# Side-chain requirements of a minibinder against AC9 transposase

The starting design was a 72-residue minibinder that could not be placed with confidence anywhere on its target, the AC9 transposase of Nototheniidae. The target sequence may represent a single domain of that protein.

Target sequence: MRSHLSAKHAKEVPTEKDAAQPAITNFTSRPRRCDDRRAGDITALITNMIVKDMLPISFVEGGGFLEFMASLEPDYRVPGRTTMTKRIEKLYKDKAEDLRRSLSTVSKVSITTDGWTALTTESYVTITCHYIDSEWEMKSAVLQTRATPEQHMAENLAEGLRSATESWGILEKVKNNQAMKAIT

Starting design: MSRGRRRINFLLNNISEDITFEEVKEIAREMAEEFGLDLDPEDIEEFKVRKLPDSDPNDPLYLLYLWVRRRN

Structure prediction before any mutation:
């Protein structure tokens, strides 16, 4: 049955008309259109959740998550890994455009790298920028994450930092950050 | 279980390759306070300074490497 009713379950769809009219065709059309728009909204929310909470992409295949979604939105089908990966890539691209816009308005950034040695011998490094935005809120954004062997860490890190500062156009904003601290 | 040593590095100008450990701690404190970084200067165990190759010779960039103890 549907989430809207007459006989229970239907979303009161979009057959906004009395069933006594040729509206039966209209009634049927409404569920399809509403589901498409709502499905897109739910997919966007799931995509944002995965990115925001740093969940693995395999989360969308988890039985518990799928049961939860089926309970809340029985007419919605969670997209598979390929579709979700593509949406995540787009979200990162869109966030990168937003970040570039935000960075264009600030004069100072701090660049840090942060890393841990995993249980394997592999080391991981993130390159992060930090800034105070035009609304005086502290912000951080990961510019790059790389697996970096310890033997070549200095060289790899220098290359990563050069690449990040050049591609984001923030080299001079890092220098502004230190000019005030260089008082002799 | 091994407590991993955390590595945090700063890209900086206007420092000396002769920088002292106390100066490093002060920079780390100021950066952590200014930018809200998760870094307690008293947890810094080791540091190194390296000049970035190919940086502007009139205003060279340095990479300040920090090895940081993490306690749960």
């Amino acid at each position: 049955m549907r989430s809207h009713l007459s006989a229970k379950h239907a979303k009161e769809v979009p057959t906004e008309k009395d069933a006594a009219q040729p509206a039966i065709t209209n009634f049927t059309s409404r569920p399809r259109r509403c589901d498409d728009r709502r499905a897109g909204d739910i997919t966007a929310l799931i995509t944002n959740m995965i990115v925001k909470d740093m969940l693995p992409i395999s989360f969308v295949e988890g039985g518990g998550f799928l049961e939860f979604m089926a309970s809340l939105e029985p007419d919605y089908r969670v997209p598979g890994r390929t579709t979700m990966t593509k949406r995540i890539e787009k979200l990162y691209k869109d966030k990168a455009e937003d970040l570039r816009r935000s960075l264009s308005t600030v004069s100072k950034v701090s660049i840090t790298t942060d890393g841990w040695t995993a249980l394997t011998t592999e080391s991981y490094v993130t390159i992060t920028c930090h800034y105070i935005d035009s609304e005086w809120e502290m912000k951080s954004a990961v510019l790059q994450t790389r697996a970096t062997p310890e033997q070549h860490m200095a060289e790899n890190l220098a290359e990563g930092l050069r690449s990040a500062t050049e591609s984001w156009g923030i080299l001079e904003k890092v220098k502004n950050n230190q000019a005030m601290k260089a008082i002799t | 279980m091994s407590r991993g040593r955390r590595r945090i590095n700063f890209l900086l100008n206007n420092i000396s390759e002769d920088i002292t450990f106390e100066e490093v701690k002060e920079i780390a404190r100021e950066m952590a306070e200014e930018f809200g970084l998760d870094l307690d200067p008293e947890d810094i165990e080791e540091f190194k300074v390296r000049k970035l190759p190919d940086s502007d010779p009139n205003d060279p960039l340095y990479l300040l490497y920090l090895w940081v103890r993490r306690r749960n």

All structures and shifts in binding came from computational assessment of predicted interfaces, and none was measured. Each round altered the best design so far, called the reference, and was compared with it. Residues numbered up to 72 below belong to the binder, and those above 100 to the target.

## The first strand, the first helix and the loops

Following I8Y and F10V in round 1, the complex was predicted to be far more stable. The binder now took a defined position, with its first strand alongside a target strand. Tyr8 lay against the target's Thr112 and Asp114, and Val10 also met Thr112. Tyrosine may have suited this polar surface, or valine may have relieved crowding, but their effects were not separated. Both changes were carried forward.

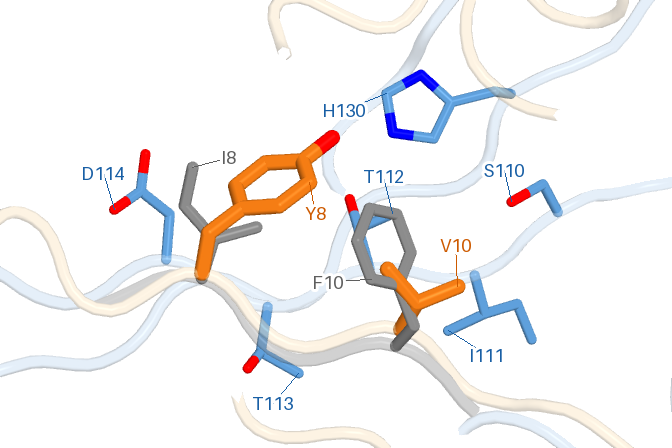
I8Y and F10V near target Thr112 and Asp114, with old side chains in gray, new ones in orange and target residues in blue. Here and below, any dashes link polar atoms that lie close in one sampled model; the text goes by what most predictions agree on, which may be fewer bonds.

In round 2, E33R and F35I, when placed in the reference, shifted predicted binding very unfavorably. In the binder's first helix, Glu33 had only grazed target Met138, whereas Phe35 had nestled among Lys108, Val109, Ser110, His130, Tyr131 and Asn177. The variant had no reliable placement. Loss of the broad aromatic ring seemed the likelier cause, although the charge reversal could have contributed.

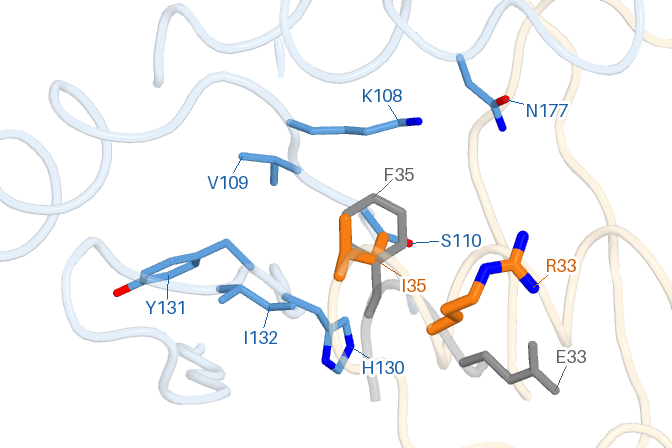
F35I and E33R, shown with target Lys108, Val109, Ser110, His130, Tyr131 and Asn177.

For the E33A and L61A variant of round 3, binding was expected to be much weaker than the reference's. Leu61, on the binder's third strand, had rested against target Leu171 and Lys175, and the altered binder no longer settled convincingly. Alanine was probably too short to reach this helical surface, though the loss of Glu33 again complicated the reading.

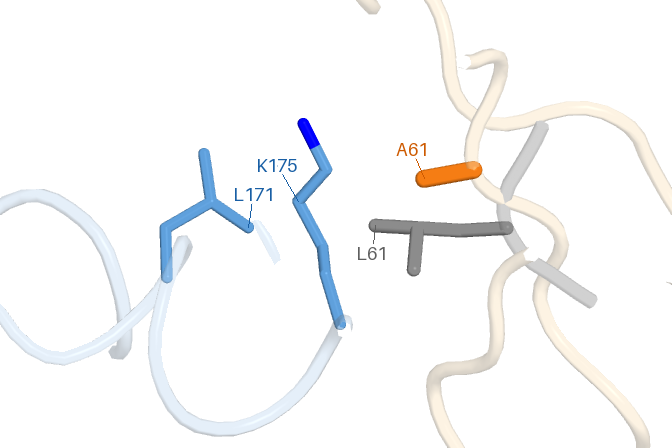
L61A beside target Leu171 and Lys175.

Once N9F was introduced in round 4, the design became a far weaker binder in the model. Asn9 had paired its backbone with that of target Thr113 and also hydrogen-bonded to that residue outside the pairing. With phenylalanine, no dependable arrangement emerged, suggesting that a bulky nonpolar ring did not fit where the strands met.

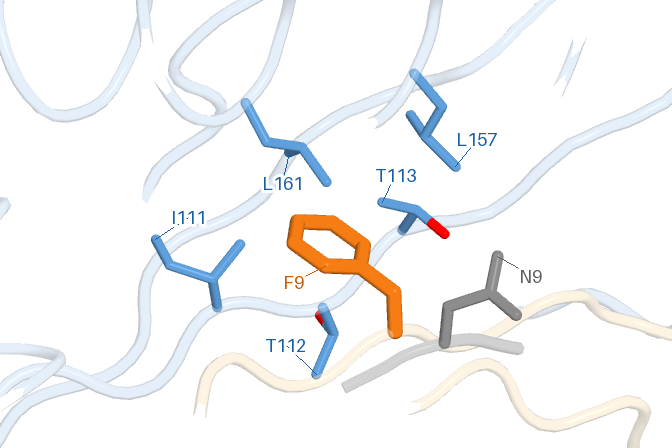
N9F with target Thr113, Leu157 and Leu161.

Round 5 compared N14Q and L52P with the reference, and the prediction was much worse. Both positions lay in binder loops, Asn14 against target Met180 and Lys181, and Leu52 against Ala158. The variant's position was uncertain. Proline may have distorted its loop, or the longer glutamine may have fitted poorly.

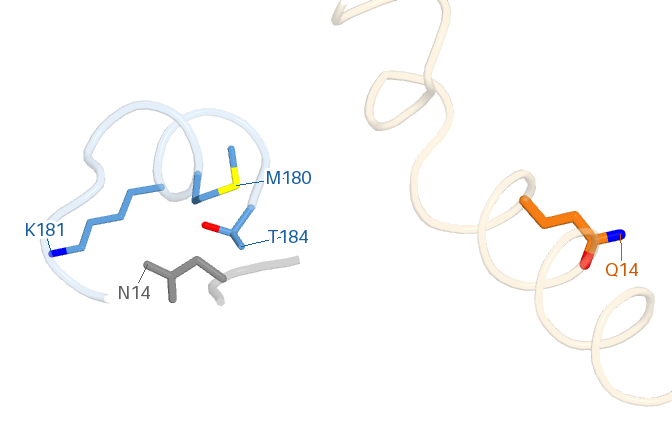
N14Q near target Met180 and Lys181, with the variant superimposed on the earlier design's pose.

Following E33N and L37I in round 6, the modelled complex was far less stable. Asn33 made no lasting contact with the target. Leu37, in a binder loop, had reached target Thr112 and His130, but isoleucine retained only His130. Elsewhere, binder Asp59 lost a backbone hydrogen bond to Lys175, while Asn9 gained contact with Leu157. Branching close to the backbone may have suited position 37 poorly, but that change was not tested alone.

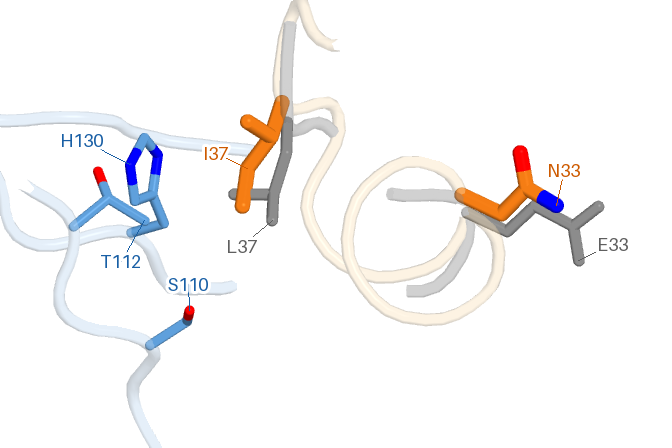
L37I and E33N, shown with target Ser110, Thr112 and His130.

## The strand pairing and its neighbors

In round 7, N9S shifted computed binding favorably when placed in the reference. Ser9 preserved both the backbone pairing and the additional hydrogen bonding with target Thr113, and binder Asn14 gained a hydrogen bond to target Gln178. The unchanged local contacts did not explain the gain, but together with N9F the result suggested a confined site suited to a small polar residue. Ser9 joined Tyr8 and Val10 in the reference.

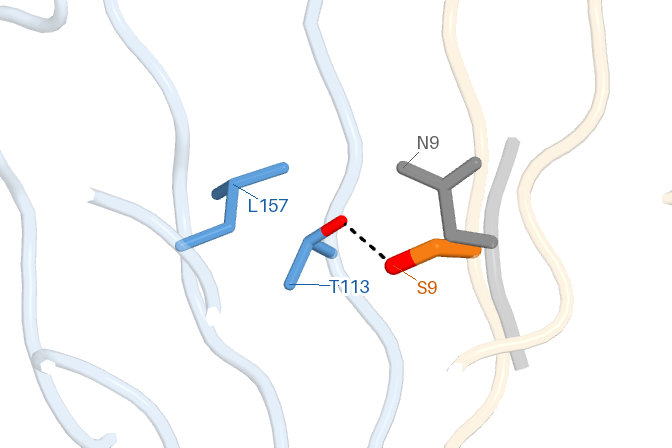
N9S beside target Thr113 and Leu157.

For the L11Q variant of round 8, the expected binding was far weaker than the reference's. Leu11 had continued the backbone pairing at target Ile111 while laying its side chain against Ile111 and Val174. With glutamine, the binder lacked a well-defined position. Burying an amide among these nonpolar groups probably cost hydration without supplying hydrogen-bond partners in return.

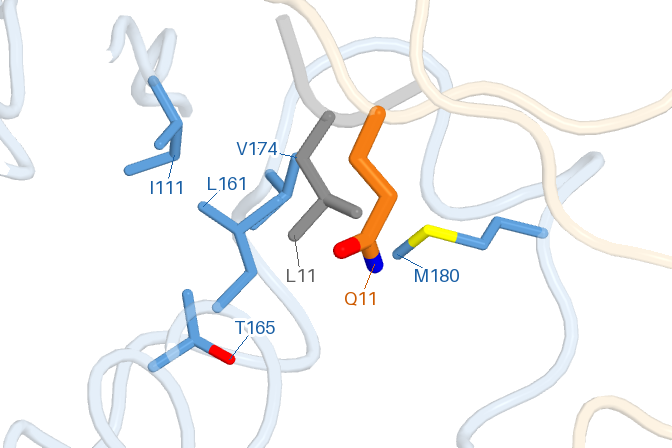
L11Q among target Ile111, Leu161, Thr165, Val174 and Met180.

Once L11K and Y65I were introduced in round 9, the design was predicted to be a much weaker binder. The changes removed both the leucine beside target Ile111 and Val174 and the third-strand tyrosine beside Leu157, and no trustworthy placement remained. Given the response to glutamine, a charge at position 11 could have been sufficient cause, leaving the effect of Ile65 unknown.

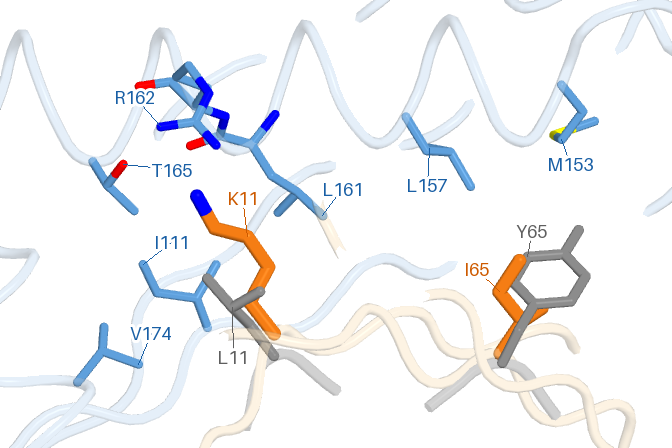
L11K and Y65I with target Ile111, Leu157 and Val174, the variant overlaid on the earlier design's pose.

Round 10 set F35E against the reference, with a far worse computed result. The binder's ring had spanned target Lys108 to Ser110, His130, Tyr131 and Asn177, and the glutamate variant could not be reliably positioned. Any attraction to Lys108 apparently failed to replace that broad packing. This single change supported the suspicion about Phe35 raised in round 2.

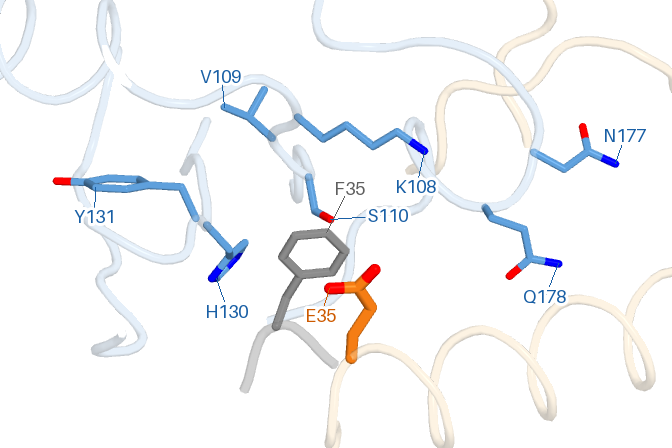
F35E with target Lys108, Ser110, His130, Tyr131 and Asn177.

Following L37F in round 11, the predicted complex was much less stable. Phe37 still met target Thr112 and His130, but binder Tyr8 lost contact with Thr112. Hydrogen bonds from binder Asn13 to the Lys175 backbone and from Asn14 to Gln178 also disappeared. The larger ring may have kept its own contacts by displacing other parts of the binder.

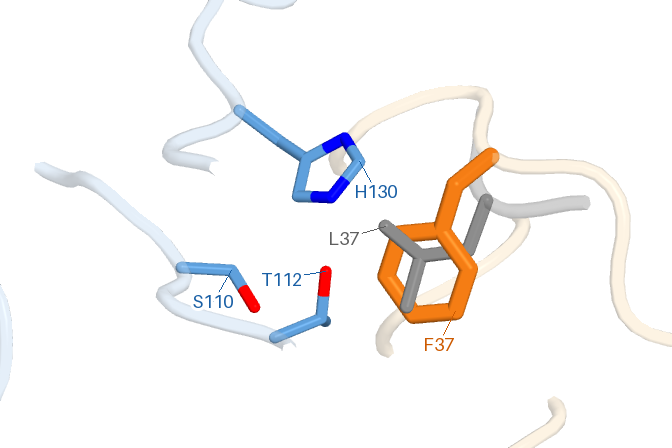
L37F beside target Ser110, Thr112 and His130.

## Contacts along the target helices

In round 12, placing L61W and R70H in the reference moved modelled binding sharply in the unfavorable direction. Leu61 had touched target Leu171 and Lys175, while Arg70, in a binder loop, had leaned on Trp116. The variant found no secure position. Tryptophan may have been too large, or histidine too short to replace arginine against the target's ring.

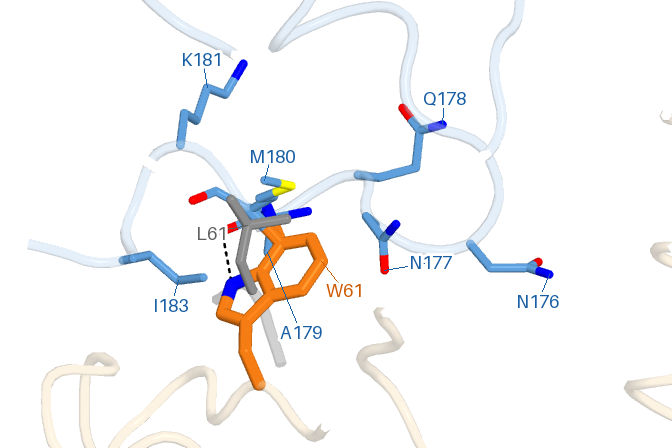
L61W, shown with target Asn176 to Lys181 and Ile183.

For the S9L and I27V variant of round 13, binding was expected to fall far below the reference's. Ser9 had hydrogen-bonded to target Thr113, and Ile27, in the first helix, had contacted Met180. Afterward, the binder's placement was unresolved. Leucine, like phenylalanine, was plausibly too bulky and nonpolar for position 9, although shortening Ile27 may also have mattered.

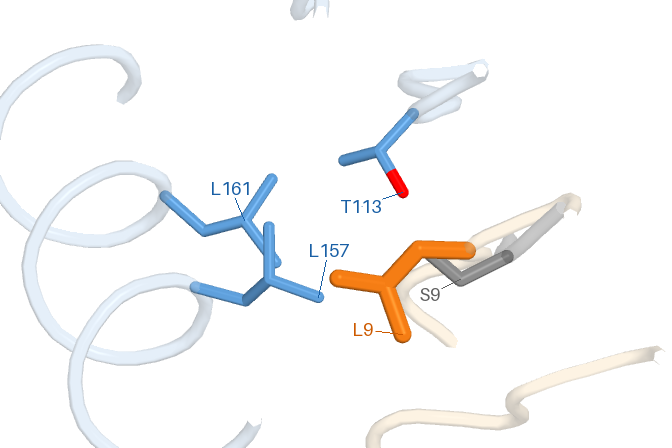
S9L near target Thr113, Leu157 and Leu161, with the variant superimposed on the earlier design's pose.

Once D54W and L61F were introduced in round 14, the design became a tighter binder in the prediction. Asp54, in a binder loop, had scarcely reached target Arg162. Tryptophan lay across Ala158, Leu161, Arg162 and Leu171 and hydrogen-bonded to the Ala158 backbone. Phe61 kept the contacts with Leu171 and Lys175 and added Val174.

Elsewhere, binder Ile15 gained contact with Met180 and Glu34 with Gln178, while Val10 left Thr112 and the hydrogen bonds from Asn13 to Lys175 and Asn14 to Gln178 were lost. Fuller coverage of the nonpolar helical surface probably outweighed those losses. Neither change could be credited alone, and both were carried forward.

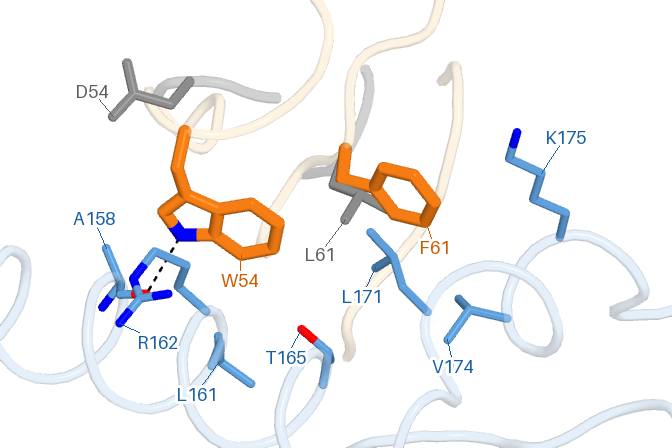
D54W and L61F with target Ala158, Leu161, Arg162, Leu171, Val174 and Lys175.

Round 15 compared N13D and E34Q with the reference, and predicted binding was about equivalent. Asp13, on the first strand, stayed against target Lys175 and added a hydrogen bond to the Asn176 backbone. Glu34, in the first helix, had formed a salt bridge with Lys108 and had both touched Gln178 and hydrogen-bonded to its backbone, whereas glutamine only brushed Met138 and Ala179.

Binder Val10 and Phe35 gained contact with Thr112, and Met31 with Met180, as Tyr8 and Ile15 lost those respective partners and Arg7 lost its hydrogen bond to Thr117. These exchanges may have cancelled out, and the reference was retained.

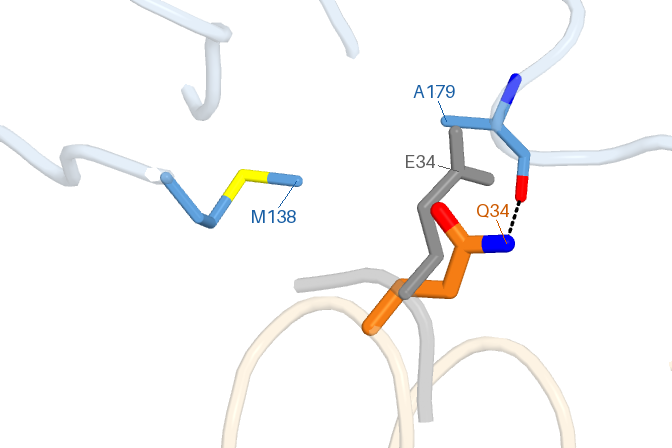
E34Q near target Met138 and Ala179, with the old binder overlaid on the new pose.

Following N13D and Y65K in round 16, the modelled complex was about equally stable. Asp13 again remained beside target Lys175, while Lys65 gave up the tyrosine's contact with Leu157 and found no steady partner. Packing of binder Ile15 with Met180, Met31 with Ala179 and Glu34 with Gln178 also lapsed. The contacts did not explain why these losses cost so little, and neither change was kept.

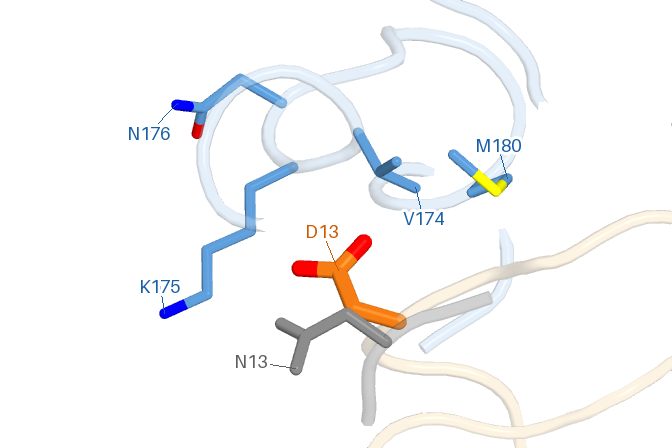
N13D with target Val174, Lys175, Asn176 and Met180.

## The interface as a whole

The best design was that of round 14, which carried I8Y, N9S, F10V, D54W and L61F and was predicted to bind far better than the start.

Final design: MSRGRRRYSVLLNNISEDITFEEVKEIAREMAEEFGLDLDPEDIEEFKVRKLPWSDPNDPFYLLYLWVRRRN

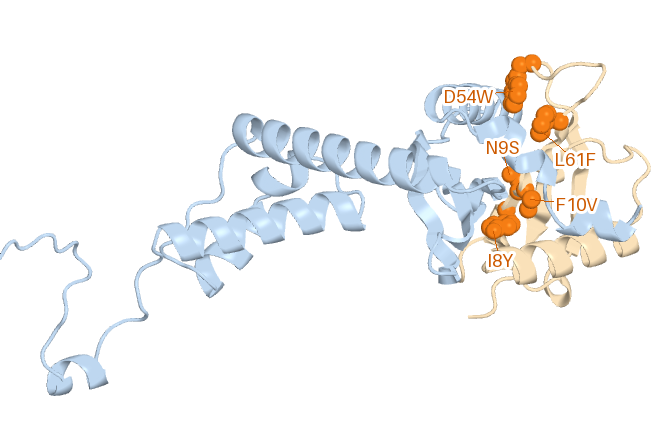
The final complex, with the target in pale blue, the binder in pale orange and side chains that differ from the start as orange spheres.

The predictions favored a binder strand paired through Arg7, Ser9 and Leu11 with the backbone of target Gly115, Thr113 and Ile111. They preferred a small polar side chain at position 9 and nonpolar leucine at 11, with Tyr8 and Val10 supported as a pair. Beside this strand, they favored aromatic Phe35 against the target's sheet and leucine at 37 against Thr112 and His130. Over the target helices, they favored Trp54 and Phe61 together, covering the surface around Leu161, Leu171 and Val174.

Binder positions 13, 34 and 65 appeared more tolerant in the combinations of rounds 15 and 16. The clearest features to avoid, according to the predictions, were nonpolar bulk at 9, a polar or charged residue at 11, loss of the ring at 35 and a phenyl ring at 37. Alanine and tryptophan at 61, isoleucine at 37 and replacements of Glu33 were also disfavored, although each was seen only alongside another change.